Q: The target is the protein with UniProt accession P30636: MSKKLKPFEILEDSCASVCIWLNGEPTAISNRAENLWNKAKYRVATDGAVNEILKRKSFVEWPHIICGDFDSINKQIDTKNAKVVHLPDQDYTDLSKSVQWCLEQKTLTSWEFENIVVLGGLNGRFDHTMSTLSSLIRFVDSQTPVIVLDSRNLVLAVPTGDSNLDVNLEMTTKMCGIIPIVQKETIVSSIGLKYEMENLALEFGKLISTSNEVTTSQVFLKSSSSLIFSIELENWVYKLDSL

The starting nanobody is: EVQLVESGGGLVQPGRSLTLSCAASGFTFSSYYYGWYRQAPGKQRELVAAIYESGKLYADSVRGRFTISRDNAKNSIYLQMNSLRPEDTALYYCARYTSGSWTSSGFDYWGQGTQVTVSS

This is the structural model for those sequences.
Amino acid sequence: MSKKLKPFEILEDSCASVCIWLNGEPTAISNRAENLWNKAKYRVATDGAVNEILKRKSFVEWPHIICGDFDSINKQIDTKNAKVVHLPDQDYTDLSKSVQWCLEQKTLTSWEFENIVVLGGLNGRFDHTMSTLSSLIRFVDSQTPVIVLDSRNLVLAVPTGDSNLDVNLEMTTKMCGIIPIVQKETIVSSIGLKYEMENLALEFGKLISTSNEVTTSQVFLKSSSSLIFSIELENWVYKLDSL
Amino acid sequence: EVQLVESGGGLVQPGRSLTLSCAASGFTFSSYYYGWYRQAPGKQRELVAAIYESGKLYADSVRGRFTISRDNAKNSIYLQMNSLRPEDTALYYCARYTSGSWTSSGFDYWGQGTQVTVSS
Repeated sequence: MSKKLKPFEILEDSCASVCIWLNGEPTAISNRAENLWNKAKYRVATDGAVNEILKRKSFVEWPHIICGDFDSINKQIDTKNAKVVHLPDQDYTDLSKSVQWCLEQKTLTSWEFENIVVLGGLNGRFDHTMSTLSSLIRFVDSQTPVIVLDSRNLVLAVPTGDSNLDVNLEMTTKMCGIIPIVQKETIVSSIGLKYEMENLALEFGKLISTSNEVTTSQVFLKSSSSLIFSIELENWVYKLDSL
Repeated sequence: EVQLVESGGGLVQPGRSLTLSCAASGFTFSSYYYGWYRQAPGKQRELVAAIYESGKLYADSVRGRFTISRDNAKNSIYLQMNSLRPEDTALYYCARYTSGSWTSSGFDYWGQGTQVTVSS
């Protein structure tokens, strides 16, 4: 059965999302990201992100949840009215622990949401970017989609099998990549890309798809392993000026 | 020395077909992958199709009309072009692929090209 992926739903006014603000890199947060954060049904910040949220207090809402490992002697964080959640497991990243905790809230509490949106994790230290991609693959089969977003990029994992990906062509430059980051050969077929693949073997270190381009609002992908799909977001400021 | 020699180009009317051939010599043919690029006057060279063993990639503009194939016994790559359009007019190059992204400079050798002109 084909899986439907609707990653642009997070940008629609009616979407109920959890928004996770990872440890902040100041240049990763855009006006779009601030708006997503402010309208999120649940706002979850990692302990490293609190400082950046404080710097932006005139523009962004305070978190509902502050989570992390909170070293025993680390600086005291003024959490105000946010619930504090201790996630001490050192075998998993802040992103993986935060996502897992949010998913558990669907079954353990009355939390209702359709998507998990992650702000951050695509810039700064490169090893953290790789860890973000690893976490996306880890949660690829979750019934609740996990989408990572920064000022230029929307990134998600695509599962094994058949997937139909909804693309809002007005919100993207259409430039995209299909990255076979799982450590094995990945056979891909596609419909709706500028460069269509027919049982093409992709493998990190051999062949990857960069600088491809979506050509339709419905992209079909058949894959023998999980993939990372990235798509570049449109910069509306430049487009308006050129009119 | 490494050589890739294209042939089969020509002048054809819209809607007709052509088959391009690329004969390779000077290296172990089966150790590499191949693609067809084209360049129209005043435009940049663009990928048309590429082939790994049985896996294939096509530009959207030619999918369903063009078919790439290879014959390891004849050290040759082919491009079957059906339902040709004036927009397909270009110099067509055979290229040998080494690694990386197919939209990058991963191809290391190019033929001289064969001209395809689609005009009434």

How does it sit?

A: All structures and binding changes here come from a computational model, not from measurement. Numbering runs sequentially along each chain.

In and just after CDR2, the binder's Lys56, Tyr58 and Asp60 pair backbone to backbone with target Glu198, Glu196 and Lys194. In CDR3, Trp102 lies against a largely hydrophobic patch that includes target Tyr195, Met197, Leu200 and Leu207.

Q: The first round changes the binder by Tyr52→Met, Gly55→Trp and Ser99→Trp. In CDR2, Tyr52 rests on target Leu200 and Leu207, and Gly55 skims target residues 198 to 200. In CDR3, Ser99 grazes target Lys206. Is the predicted effect on affinity positive, negative or null?

A: Strongly negative. No reliable binding pose emerges. Losing the aromatic ring or crowding in two tryptophans could be responsible.

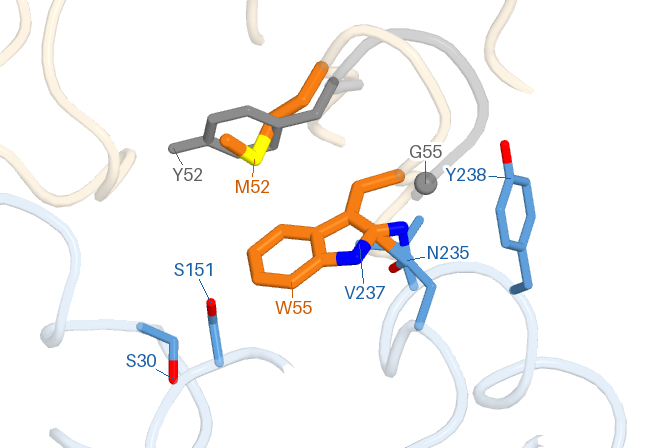
Gly55→Trp and Tyr52→Met, with the old binder overlaid on the new pose, old side chains gray, new ones orange, and target residues including Asn235, Val237 and Tyr238 blue. Here and below, any dashes link polar atoms that lie close in one sampled model; the text follows the consensus of the predictions, so the two can differ.

Q: Next come Gly55→Phe, Ser101→His and Thr103→Ala. In CDR3, Ser101 and Thr103 hydrogen-bond to target Thr210, and Thr103 also meets target Tyr195 and Ser211. Does binding strengthen or weaken?

A: It is predicted to weaken greatly, again without a dependable pose. Both rounds put a large ring at position 55, which may need glycine's size or flexibility, but neither isolates that mutation.

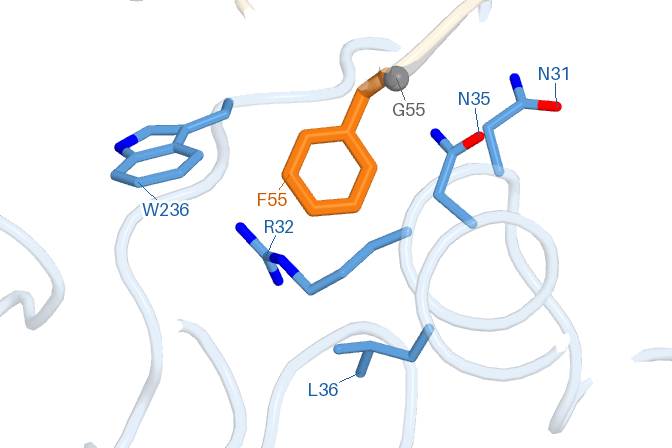
Gly55→Phe, with the old binder overlaid on the new pose, near target Arg32, Leu36 and Trp236.

Q: Consider Ser54→Arg, Arg63→Lys and Ser99→Thr. Ser54 in CDR2 brushes target Glu198, while framework Arg63 forms a salt bridge with target Glu196. Would dropping this variant mean missing a better binder?

A: Yes, it is predicted to bind better and becomes the baseline. Arg54 forms a salt bridge with target Glu185, contacts target Ile187 and pairs backbones with target Ala201. Lys63 loses its salt bridge, and Thr99 remains peripheral. Position 54 is a plausible contributor, though the mutations come together.

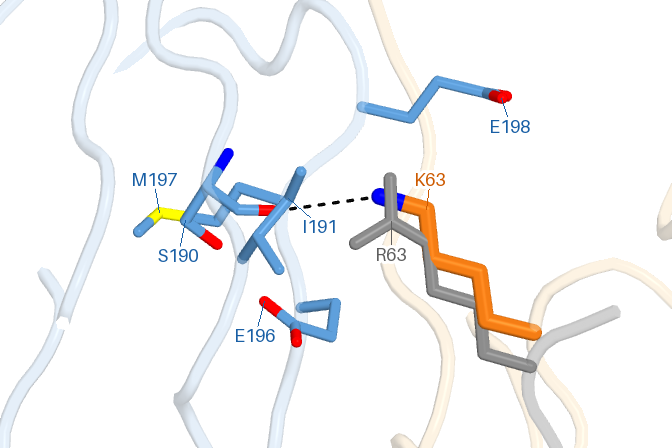
Arg63→Lys near target Ser190, Ile191 and Glu196.

Q: Arg54→Tyr, Ser101→Gln and Thr103→Tyr replace that arginine and both partners of target Thr210. Is predicted binding preserved, improved or reduced?

A: Reduced. Tyr54 keeps the backbone bond without the salt bridge, the bonds to target Thr210 vanish, and Trp102 loses target Tyr195, Leu207 and Ser209. Larger neighbours may displace the tryptophan.

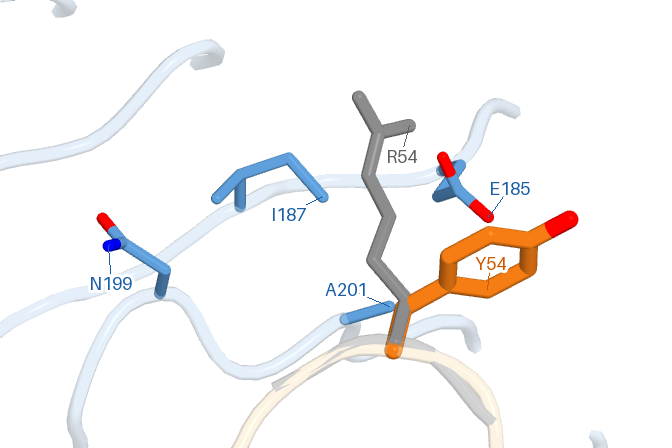
Arg54→Tyr beside target Glu185, Ile187 and Ala201.

Q: What is the predicted effect of Tyr52→Thr, Arg54→Ser and Thr99→Glu? The old residues meet the target's leucine pair, Glu185 and, faintly, Lys206, respectively.

A: Strongly negative. Thr52 reaches target Leu200 but not Leu207, Ser54 makes no lasting contact, and Glu99 only skims the surface. Trp102 also loses target Tyr195 and Ser209, suggesting that the hydrophobic packing loosens.

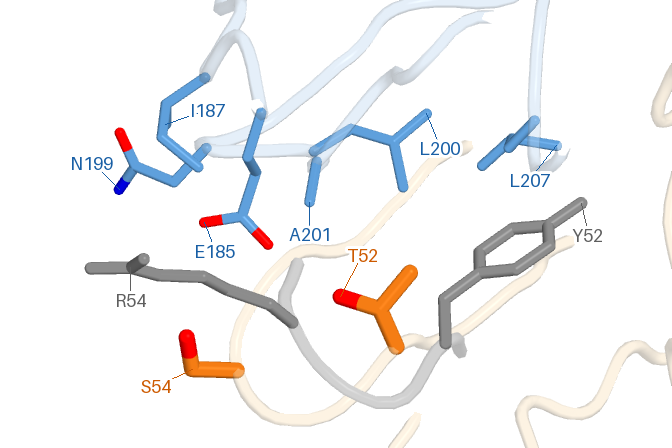
Tyr52→Thr and Arg54→Ser with target Glu185, Leu200 and Leu207.

Q: Do just Arg54→Ser and Thr99→Glu strengthen or weaken binding?

A: Neither; predicted binding stays about the same, so the baseline stands. Ser54 again loses arginine's contacts, which therefore look dispensable here. The comparison singles out Tyr52→Thr as the damaging addition in the previous round, probably because threonine cannot span both target leucines.

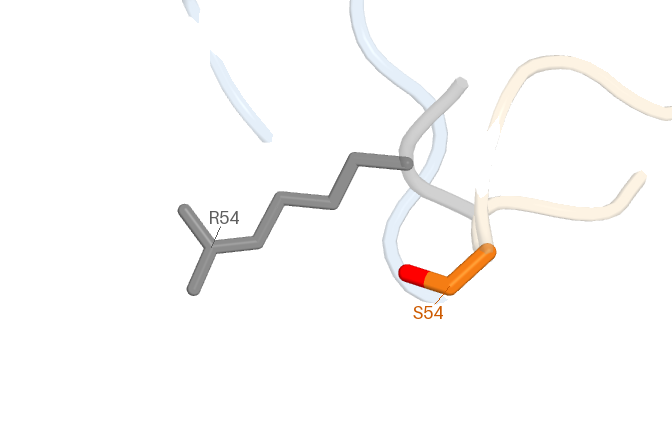
Arg54→Ser, with the old binder overlaid on the new pose and no target residue close enough to draw.

Q: Arg54→Lys alone swaps the partner of target Glu185 for another positive residue. Would skipping it mean missing a better binder?

A: No, it is predicted to bind about the same. Lys54 holds no steady contact, and binder Glu53 approaches the like-charged target Glu185. A new salt bridge from Lys63 to target Glu196 may compensate.

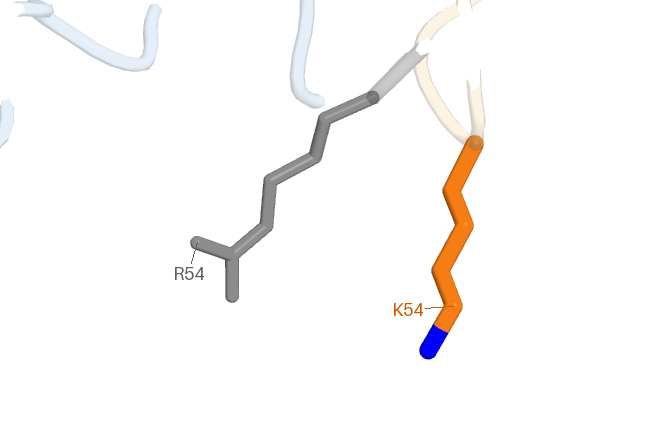
Arg54→Lys, with the old binder overlaid on the new pose and no target residue within drawing range.

Q: How does predicted binding fare after Lys63→Arg and Ser104→Pro? Lys63 leans on target Glu196, while Ser104 in CDR3 has no stable partner.

A: It improves, and both mutations join the baseline. Arg63 regains the salt bridge and hydrogen-bonds to the backbone of target Ser190, while binder Leu57 reaches target Met197. Arginine's broad charged head may serve both partners. Pro104 makes no steady contact but could stiffen the loop.

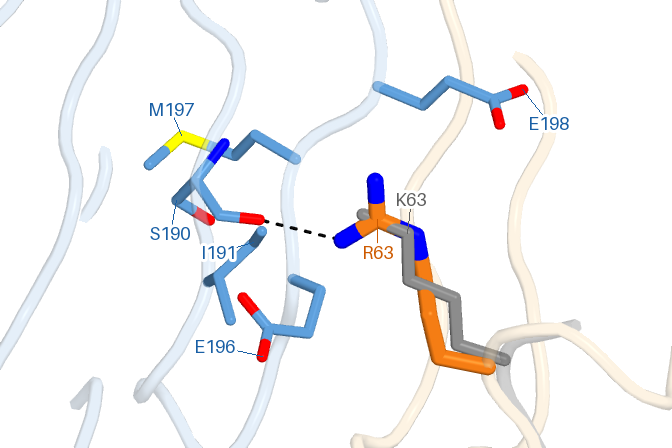
Lys63→Arg near target Ser190, Glu196 and Met197.

Q: Now Arg54→Lys comes with Pro104→Asp. Arg54 pairs with target Glu185, and Pro104 sits free. Is the modelled effect positive, negative or null?

A: About null, so neither is kept. Lys54 retains the salt bridge and backbone bond, apparently standing in for arginine, and Asp104 finds no lasting partner.

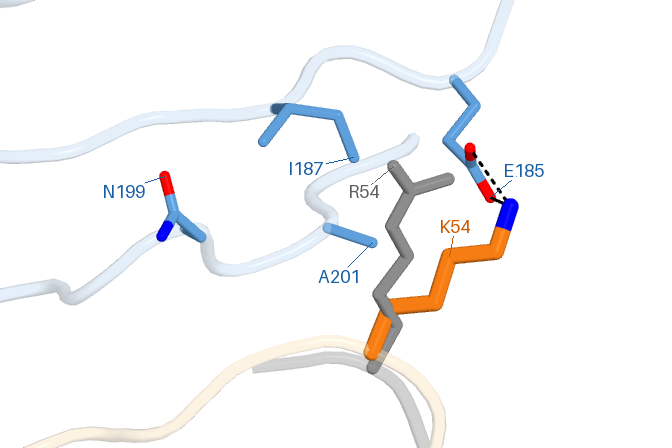
Arg54→Lys beside target Glu185, Ile187 and Ala201.

Q: Suppose Arg54→Lys and Pro104→Asp come with Ala59→Val, at a CDR2 residue that just grazes target Lys194. Stronger or weaker?

A: Predicted to be stronger, and all three enter the baseline. Val59 nestles against target Lys194 and Tyr195, while binder Gly100 and Ser101 gain hydrogen bonds to target Lys206 and Thr210, respectively. Only valine distinguishes this from the previous variant, so it earns the credit in this setting, probably by filling space that alanine leaves open.

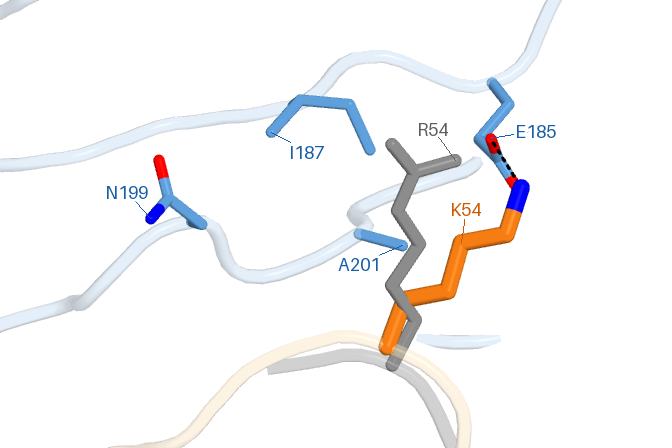
Arg54→Lys with target Glu185, Asn199 and Ala201.

Q: Thr99 now rests against target Lys206. Would leaving out Thr99→Leu cost me a better binder?

A: No, predicted binding is about level, and threonine stays. Leu99 loses that contact, and the hydrogen bonds from Gly100 and Ser101 go too. The contacts don't explain why this costs so little.

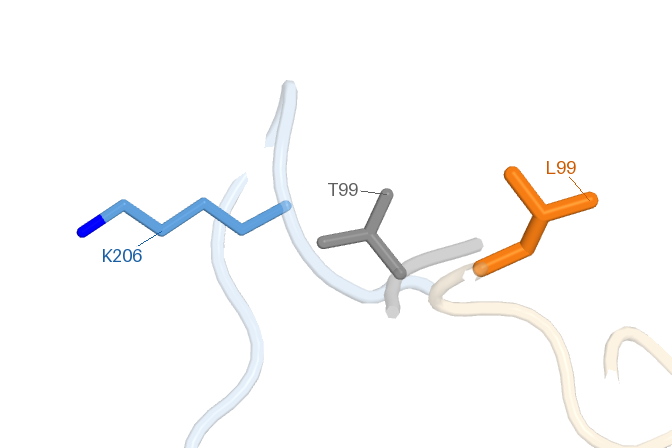
Thr99→Leu beside target Lys206.

Q: What about Thr99→Lys with Thr103→Val? Thr99 contacts target Lys206, and Thr103 touches target Tyr195 and Ser211 while bonding to the backbone of target Thr210. Is predicted binding preserved, improved or reduced?

A: Improved, giving a new baseline. Lys99 has no steady partner, and Val103 stays on target Tyr195. Gly100 and Ser101 lose their hydrogen bonds, but Trp102 gains one to the backbone of target Thr210, and Asp104 gains one to target Ser211. Nonpolar valine may suit the aromatic ring and let the loop resettle, though neither mutation is tested alone.

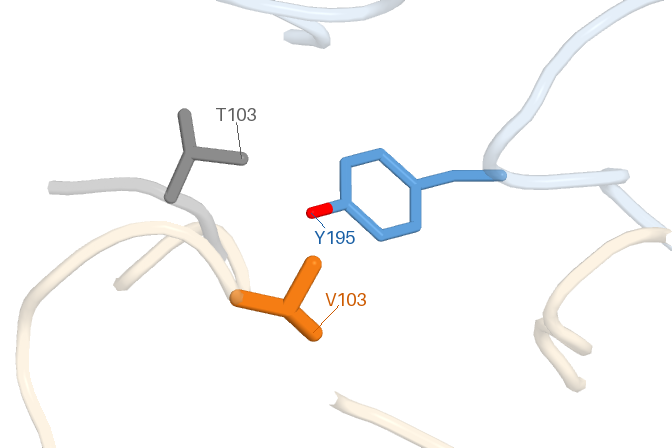
Thr103→Val, with the old binder overlaid on the new pose, beside target Tyr195.

Q: Val103→Leu lengthens that side chain on target Tyr195. What is the predicted effect?

A: Roughly null, so valine remains. Leu103 keeps the contact, but Trp102 loses its hydrogen bond and its hold on target Tyr195 and Met197. New packing of binder Tyr58 against target Glu198 may offset that.

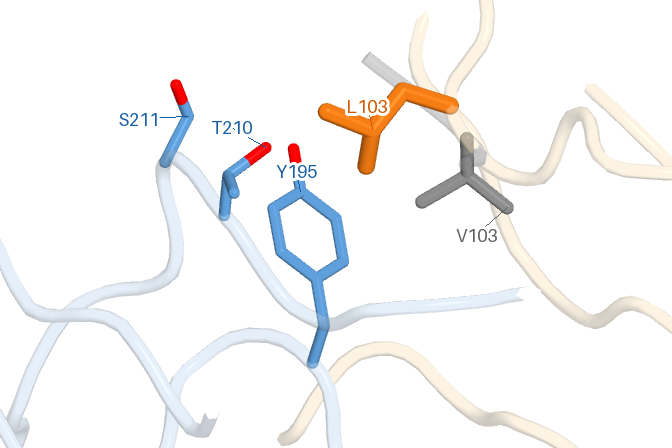
Val103→Leu near target Tyr195, Thr210 and Ser211.

Q: Take Lys54→Met, Lys56→Met and Trp102→Tyr. Lys54 pairs with target Glu185, Lys56 bonds through its backbone to target Glu198, and Trp102 covers the hydrophobic patch. Does binding strengthen or weaken?

A: It is predicted to weaken sharply, with no trustworthy pose. Tyrosine may be too small to replace tryptophan, although removing two positive charges near target glutamates could also matter.

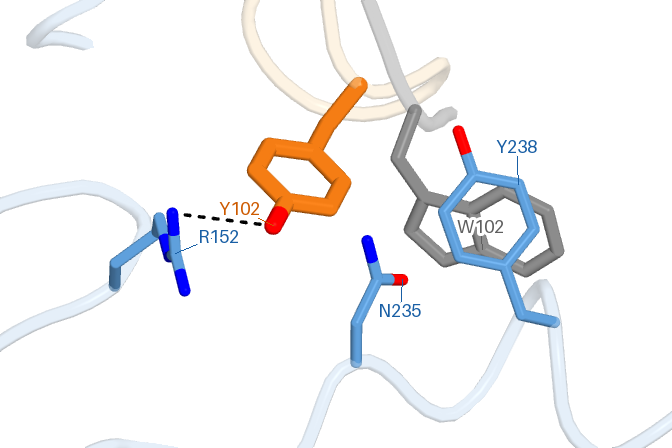
Trp102→Tyr, with the old binder overlaid on the new pose, near target Arg152, Asn235 and Tyr238.

Q: Which design comes out best overall?

A: The one carrying Ser54→Lys, Ala59→Val, Ser99→Lys, Thr103→Val and Ser104→Asp. It is predicted to bind far better than the start, with a confidently modelled interface. Its sequence is: EVQLVESGGGLVQPGRSLTLSCAASGFTFSSYYYGWYRQAPGKQRELVAAIYEKGKLYVDSVRGRFTISRDNAKNSIYLQMNSLRPEDTALYYCARYTKGSWVDSGFDYWGQGTQVTVSS

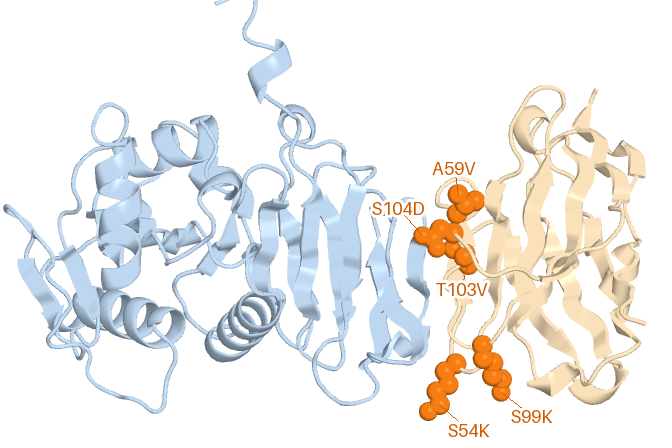
The final complex, with the target pale blue, the binder pale orange and side chains that differ from the start as orange spheres.

Q: So what does this target want from a binder?

A: The predictions favor backbone pairing through binder positions 56, 58 and 60, with large aromatics, Tyr52 and Trp102, covering the hydrophobic patch. They favor valine at 59, although its direct contacts do not persist in the final model, and a modest aliphatic residue at 103 against target Tyr195. Arg63 beside target Glu196 and Asp104 beside target Ser211 fit, without isolated evidence of benefit. Lysine or arginine at 54 can pair with target Glu185 but seems optional, and position 99 accepts either charge.

The clearest thing to avoid is shrinking Tyr52. Replacing Trp102 or putting bulky rings at 55 or 103 also looks risky, though that evidence comes only from combined mutations.